Scientist: The target is an iron-sulfur cluster biosynthesis protein from Peptococcaceae, possibly just one domain of it: MNIHITPQAAAVIRRQGGQVILFEGRLTGCIAGNIPAPMMEVGRPRQTPDHYVLMKEEGVEVYLDKALLSYPGTAEFSVVPHRWNKESLSLNWKTEV

The starting binder is a nanobody, numbered sequentially along its chain: QVQLQESGGGLVQAGGSLRLSCTTSGLTSSIGSISWFRQAPGEEREFVGAIRLPGGSTDYADSVKGRFTISRDNAKNTFYLQMNSLKTEDTAVYYCAAMGASGSGGGQYIMYWGQGTQVTVSS

This is the structural model for those sequences.
Amino acid sequence: MNIHITPQAAAVIRRQGGQVILFEGRLTGCIAGNIPAPMMEVGRPRQTPDHYVLMKEEGVEVYLDKALLSYPGTAEFSVVPHRWNKESLSLNWKTEV
Amino acid sequence: QVQLQESGGGLVQAGGSLRLSCTTSGLTSSIGSISWFRQAPGEEREFVGAIRLPGGSTDYADSVKGRFTISRDNAKNTFYLQMNSLKTEDTAVYYCAAMGASGSGGGQYIMYWGQGTQVTVSS
Repeated sequence: MNIHITPQAAAVIRRQGGQVILFEGRLTGCIAGNIPAPMMEVGRPRQTPDHYVLMKEEGVEVYLDKALLSYPGTAEFSVVPHRWNKESLSLNWKTEV
Repeated sequence: QVQLQESGGGLVQAGGSLRLSCTTSGLTSSIGSISWFRQAPGEEREFVGAIRLPGGSTDYADSVKGRFTISRDNAKNTFYLQMNSLKTEDTAVYYCAAMGASGSGGGQYIMYWGQGTQVTVSS
């Protein structure tokens, strides 16, 4: 899995302490069932970091879940302006077959 | 973790109406708002409107104000976007998103996205 952090997202993450977690989460729904996907949180892992590879990108420490190493495509961290928060972070998983 | 699934998209004639649904799970006090965004091909994702979970106040982009209404069904953990007087310019993939509440352990800066539903408005 490739990681891309836009300059705007990097600036927001740096202001929030400079660390993000990229982890394997689950998309749940009535129709789709459980679908694994990359997800994000701001901060450091609460538990043992041996489940993660530490990377640096754009001055940000990324704690990458080892489960995601085999995932295809790119995880892109970006800012999507919201009426009530101009610095809202988003993770977009781009996969191409 | 909060998860969102949009539904209700489709083809509609200009001037018509359509209601989108956003079914949520994992919606806890750590989530402060539900929002709708849209994205046309080759464009950036654009804010449409939002509802605050405490109190239910809403706000809308100027381009949809007066035509679109967000509502909530707490019993079904579902949010709706009622779209009236549709224009061809409203054609896009519509996304619902959750944003963390202030003071929710860093979540206040993170948006959680659904997968999107296509709305096509024909002339």

Where do they meet?

Colleague: All structures and outcomes here are computed, and no measured binding data enter into them. The binder's CDR1, CDR2 and nearby framework surround the target loop carrying His82, Arg83 and Trp84. Its CDR3 pairs backbone to backbone with target Leu89 and touches the strand from Met40 to Val42. The starting design is our first baseline.

Scientist: In CDR2, binder Arg52 packs against target Trp84. What does R52F do to predicted binding?

Colleague: It weakens it, and no reliable pose emerges. Arginine can lay its positive charge over a tryptophan ring, an attraction that phenylalanine presumably fails to replace.

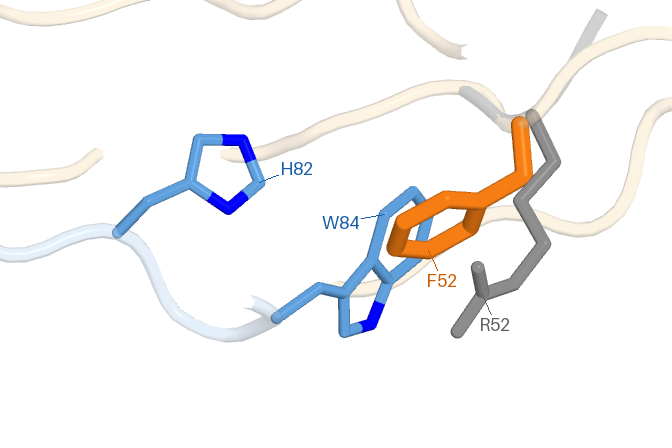
R52F beside target His82 and Trp84, with the old side chain gray, the new one orange and target residues blue. Only one of the repeated predictions is pictured each time, with dashes for its possible hydrogen bonds; the text counts only contacts that most of the models share.

Scientist: Binder Ser57, also in CDR2, only grazes Trp84. What is the expected affinity change for S57R?

Colleague: A decrease, with the pose uncertain. So faint a starting contact doesn't explain why.

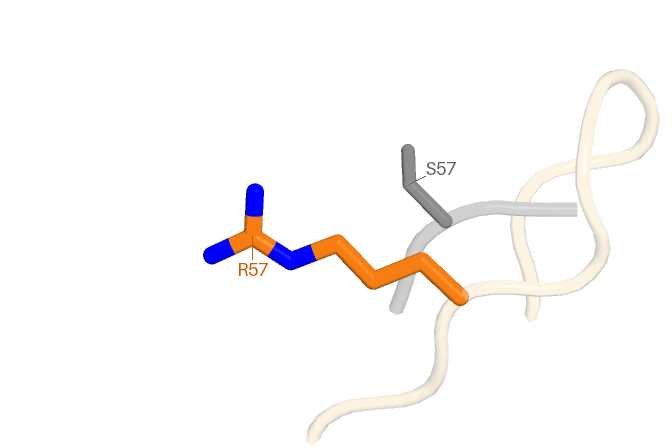
S57R, with no target residue near enough to be drawn.

Scientist: In CDR3, binder Ile110 lies against target Met40, Glu41 and Val42. Is the binder predicted to bind better with I110F?

Colleague: No, worse, and it can't be placed with confidence. A broad, flat ring may fit that strand less well than branched isoleucine.

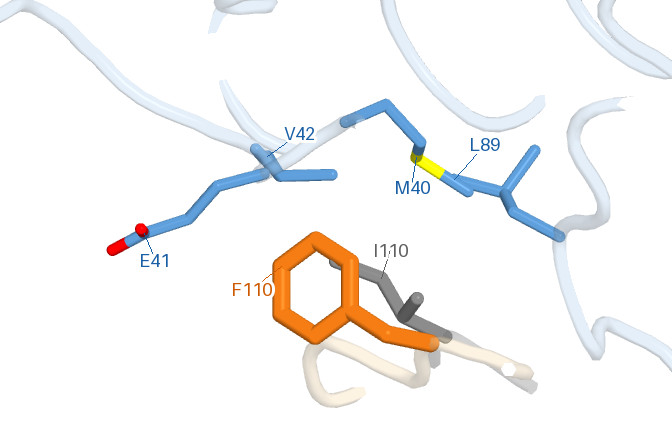
I110F with target Met40, Glu41, Val42 and Leu89.

Scientist: The next step combines G32S, S102G and Y109F. Binder Gly32 in CDR1 and Ser102 in CDR3 have no steady contacts, while CDR3's Tyr109 touches target Asn85 and makes a backbone hydrogen bond with Leu89. Is modelled binding more or less avid?

Colleague: Less avid, it seems. Without a trustworthy pose, the three effects can't be separated.

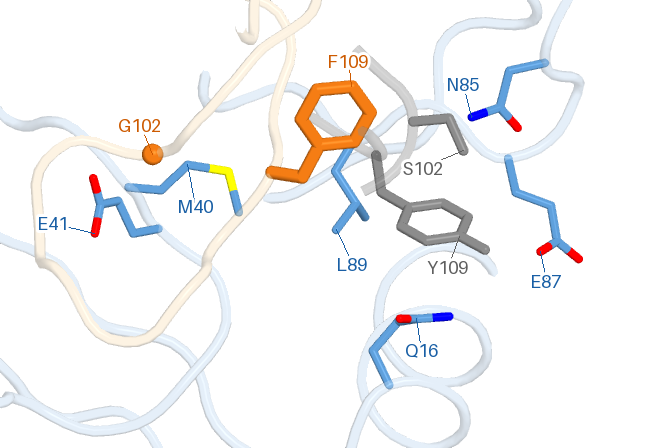
Y109F and S102G near target Glu41, Asn85 and Leu89.

Scientist: How would you rate R52E, which changes the binder arginine on Trp84, for predicted binding?

Colleague: Harmful, most likely, and the pose is unresolved. A negative charge is probably a poor partner for the electron-rich face of tryptophan.

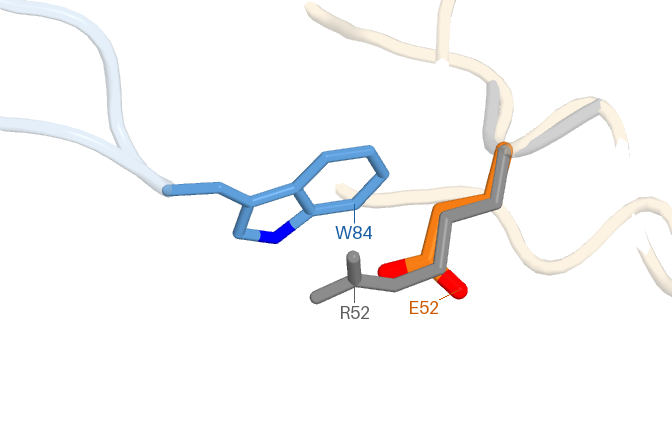
R52E beside target Trp84.

Scientist: Binder Ser33 in CDR1 also touches Trp84. Does S33I reduce predicted affinity?

Colleague: Yes, it does, leaving no dependable pose. Isoleucine may be too bulky so close to the ring.

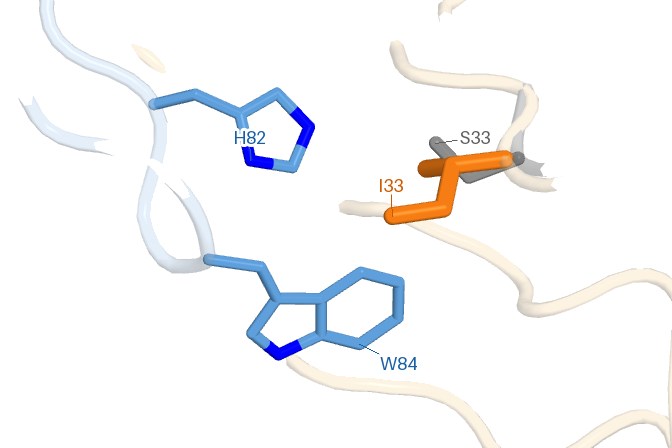
S33I with target His82 and Trp84.

Scientist: What does R52I, again at the binder's contact with Trp84, do to modelled binding?

Colleague: It weakens it, with no clear pose. Aromatic, acidic and aliphatic replacements all fall short, which suggests that arginine's reach and flat, charged tip matter.

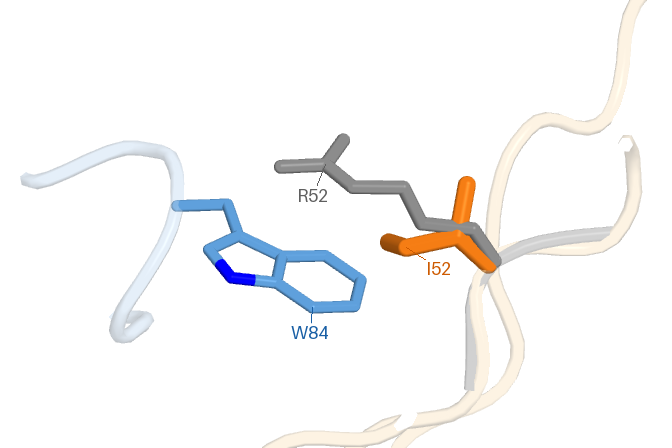
R52I next to target Trp84.

Scientist: Binder Ser35, in CDR1, hydrogen-bonds to target His82. What affinity change is expected for S35A?

Colleague: A decrease, and the placement is doubtful. Alanine lacks only the hydroxyl, so losing that hydrogen bond is the likely cause.

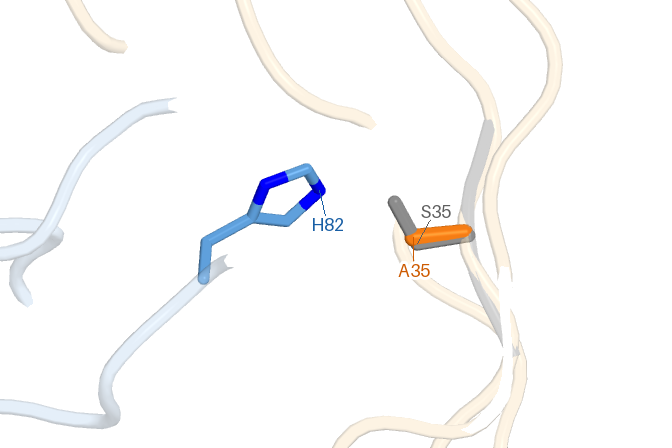
S35A beside target His82.

Scientist: Now take R52L, S57H and Y109W together. Binder Arg52 rests on Trp84, Ser57 brushes it, and Tyr109 meets Asn85 and Leu89. Is predicted binding better?

Colleague: No, worse, with no convincing pose. That fits the earlier changes at 52, though any of the three could contribute.

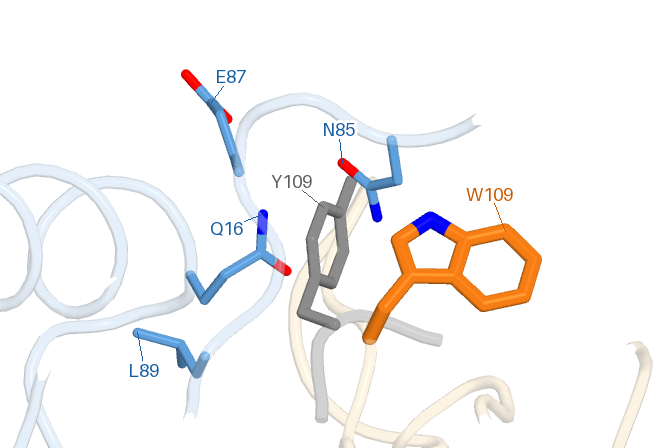
Y109W among target Gln16, Asn85, Glu87 and Leu89.

Scientist: Consider A50K, D59W and Y109V. In CDR2, binder Ala50 and Asp59 both touch Trp84, and Asp59 forms a salt bridge with target Arg83. Tyr109 sits by Asn85 and Leu89. Is modelled binding more or less avid?

Colleague: Apparently less, and the pose is uncertain. Tryptophan can't keep the salt bridge and lysine could crowd the loop, but no mutation is isolated.

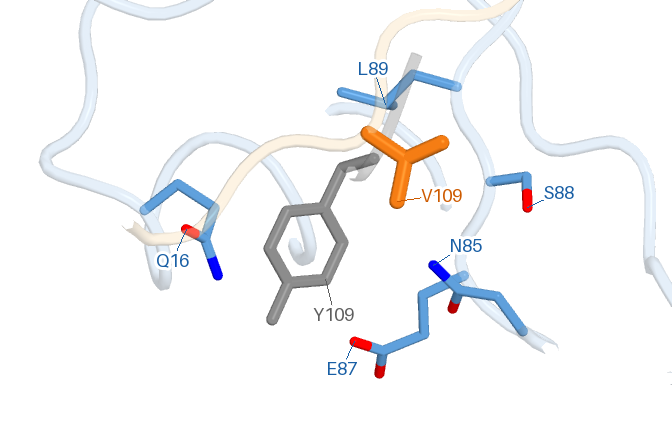
Y109V near target Asn85, Ser88 and Leu89.

Scientist: How do G32S, Y109F and M111L rate for predicted binding? Binder Gly32 has no steady contact, and Tyr109 touches Asn85. CDR3's Met111 touches target His82 and Ser88 and, like Tyr109, pairs with the Leu89 backbone.

Colleague: Most likely beneficial, by a large margin, so this becomes the baseline. Ser32 still has no steady partner, and Phe109 keeps tyrosine's contacts. Leu111 trades His82 for Val80 while retaining Ser88 and the backbone bond. Binder Tyr112 now touches target Met39 and hydrogen-bonds to Glu41, and binder Gln1 bonds to the backbone of target Arg26. Leucine may seat CDR3 better, but it never appears alone, so the credit is shared.

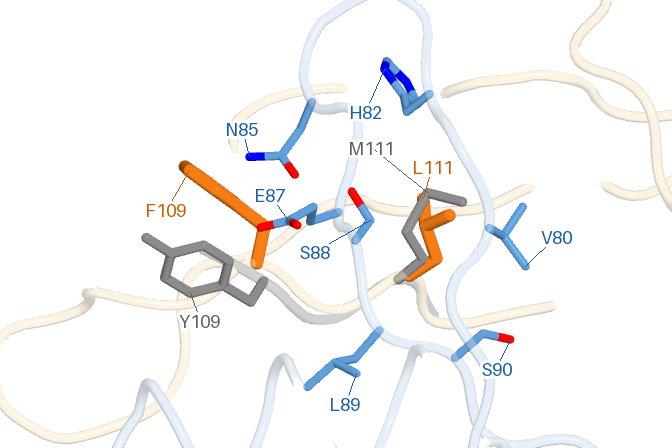
M111L and Y109F with target Val80, His82, Asn85, Ser88 and Leu89.

Scientist: On that baseline, take M99L, A101R and Q108M, all in CDR3. Binder Met99 touches His82 and Asn85, and Ala101 has no steady contact. Gln108 lies against target Gln16, Val42 and Leu89 and hydrogen-bonds to the Glu87 backbone. Do they reduce predicted affinity?

Colleague: Yes, they do. Leu99 keeps only His82, and Arg101 finds no lasting partner. Met108 adds target Val12 but loses the hydrogen bond, and binder Gln115 leaves target Leu27. The lost bond is one plausible cost.

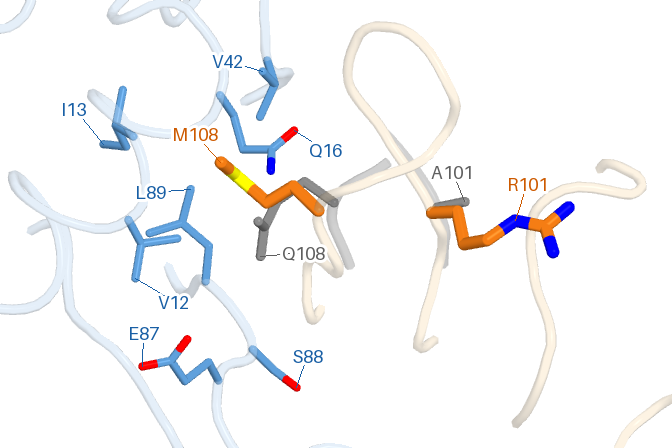
Q108M and A101R near target Val12, Gln16, Val42, Glu87 and Leu89.

Scientist: Binder Ala50 sits against Trp84. What does A50V do to predicted binding?

Colleague: It weakens it. The binder adopts a different pose, with Val50 on target Pro36. The original arrangement may have room only for a small side chain there.

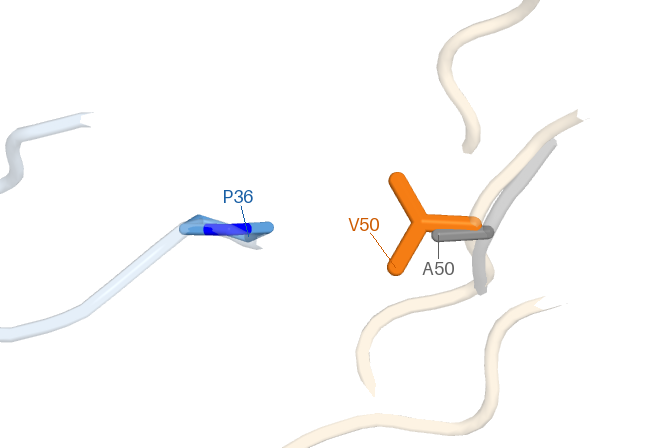
A50V beside target Pro36.

Scientist: In this baseline, binder Ser102 touches Val42 and hydrogen-bonds to its backbone and to Glu41. What affinity change is expected for S102I?

Colleague: A decrease. Ile102 packs against Gln16, Val42 and Leu89 but makes neither hydrogen bond. Binder Gln108 gains a bond to Gln16 while losing Val42, Glu87 and Leu89, so isoleucine probably displaces a useful neighbor.

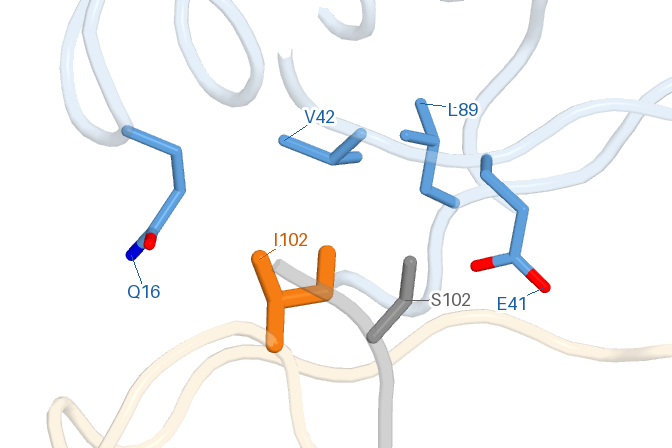
S102I with target Gln16, Glu41, Val42 and Leu89.

Scientist: Next come S102R, F109Y and I110F. Binder Ser102 bonds to Glu41 and Val42, Phe109 meets Asn85 and Leu89, and Ile110 now touches Met40, Glu41 and Leu89. Is predicted binding better?

Colleague: No, far worse, with no reliable pose. I110F already fared poorly alone, and Ser102's hydroxyl is gone too, but their shares are unknown.

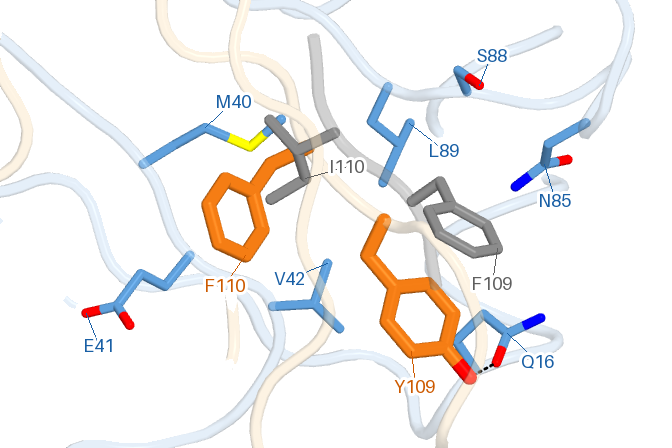
I110F and F109Y near target Met40, Glu41, Val42, Asn85 and Leu89.

Scientist: What about R52K, G107K and Y112N? Binder Arg52 rests on Trp84, CDR3's Gly107 skims Gln16, and Tyr112 touches Met39 and bonds to Glu41. Is modelled binding more or less avid?

Colleague: Far less, it seems, and the placement is unclear. Lysine keeps the charge at 52 without the flat tip, asparagine lacks tyrosine's reach, and losing glycine may constrain the loop. Any of these could matter.

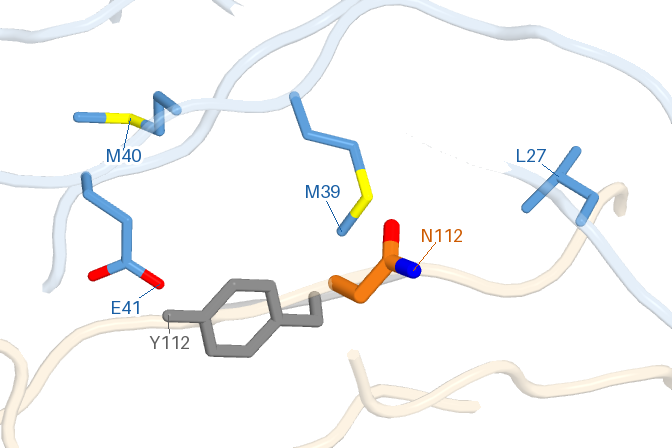
Y112N with target Leu27, Met39, Met40 and Glu41.

Scientist: How does S102R alone rate for predicted binding, replacing the binder serine that bonds to Glu41 and Val42?

Colleague: Most likely very harmful. Arg102 forms a salt bridge with Glu41 but loses Val42, as does binder Gln108. Binder Ile110 picks up Val42 and binder Gln5 touches target Thr28, evidently without compensating. The position seems to need a short side chain that can hydrogen-bond to the strand.

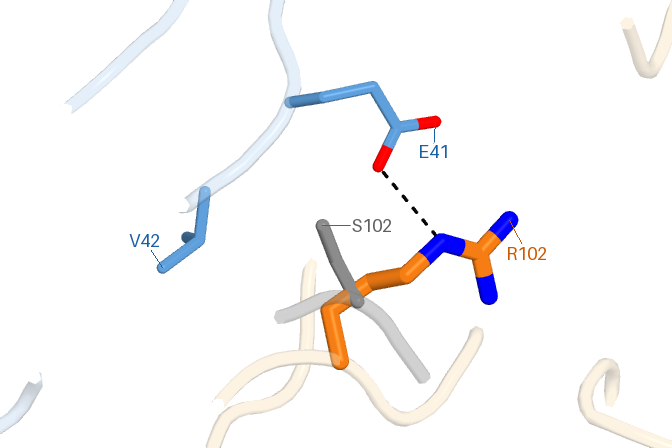
S102R beside target Glu41 and Val42.

Scientist: Binder Met99 touches His82 and Asn85. Does M99L by itself reduce predicted affinity?

Colleague: No, it raises it, and this becomes the baseline. Leu99 keeps His82 and gives up Asn85, while binder Tyr112 gains packing against Glu41. The less flexible leucine may help settle CDR3, though the contacts don't establish that. The earlier loss with this mutation therefore probably traces to A101R, Q108M or their combination with it.

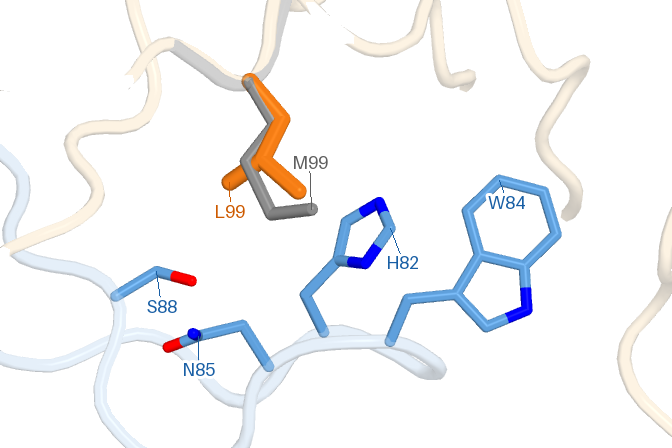
M99L with target His82, Trp84, Asn85 and Ser88.

Scientist: Which design is best overall?

Colleague: That one, carrying G32S, M99L, Y109F and M111L. It is predicted to bind far better than the start, with a confidently modelled interface. Its sequence is: QVQLQESGGGLVQAGGSLRLSCTTSGLTSSISSISWFRQAPGEEREFVGAIRLPGGSTDYADSVKGRFTISRDNAKNTFYLQMNSLKTEDTAVYYCAALGASGSGGGQFILYWGQGTQVTVSS

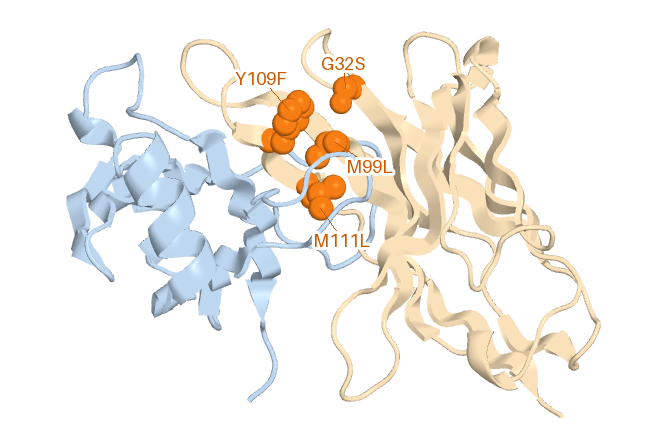
The whole final complex, with the target pale blue, the binder pale orange and side chains that differ from the start as orange spheres.

Scientist: So what does this target want from a binder?

Colleague: Around the target's His82 to Trp84 loop, the predictions favor binder Arg52 against the tryptophan, small residues at 33 and 50, and a hydroxyl at 35 for His82. Binder Asp59 pairs with Arg83, though it is never changed alone.

In the binder's CDR3, they favor leucine at 99 against His82, serine at 102 for Glu41 and Val42, and isoleucine over phenylalanine at 110. The best design also has Phe109 and Leu111 pairing with the Leu89 backbone, and Gln108 and Tyr112 hydrogen-bonding to Glu87 and Glu41, with support only from combined mutations. Binder framework residues Gln1, Gln3, Phe37, Phe47, Tyr60 and Trp113 add contacts that go untested.

The predictions argue against replacing Arg52, putting arginine at 57, adding bulk beside Trp84, or trading Ser102's hydrogen bonds for hydrophobic packing or a salt bridge.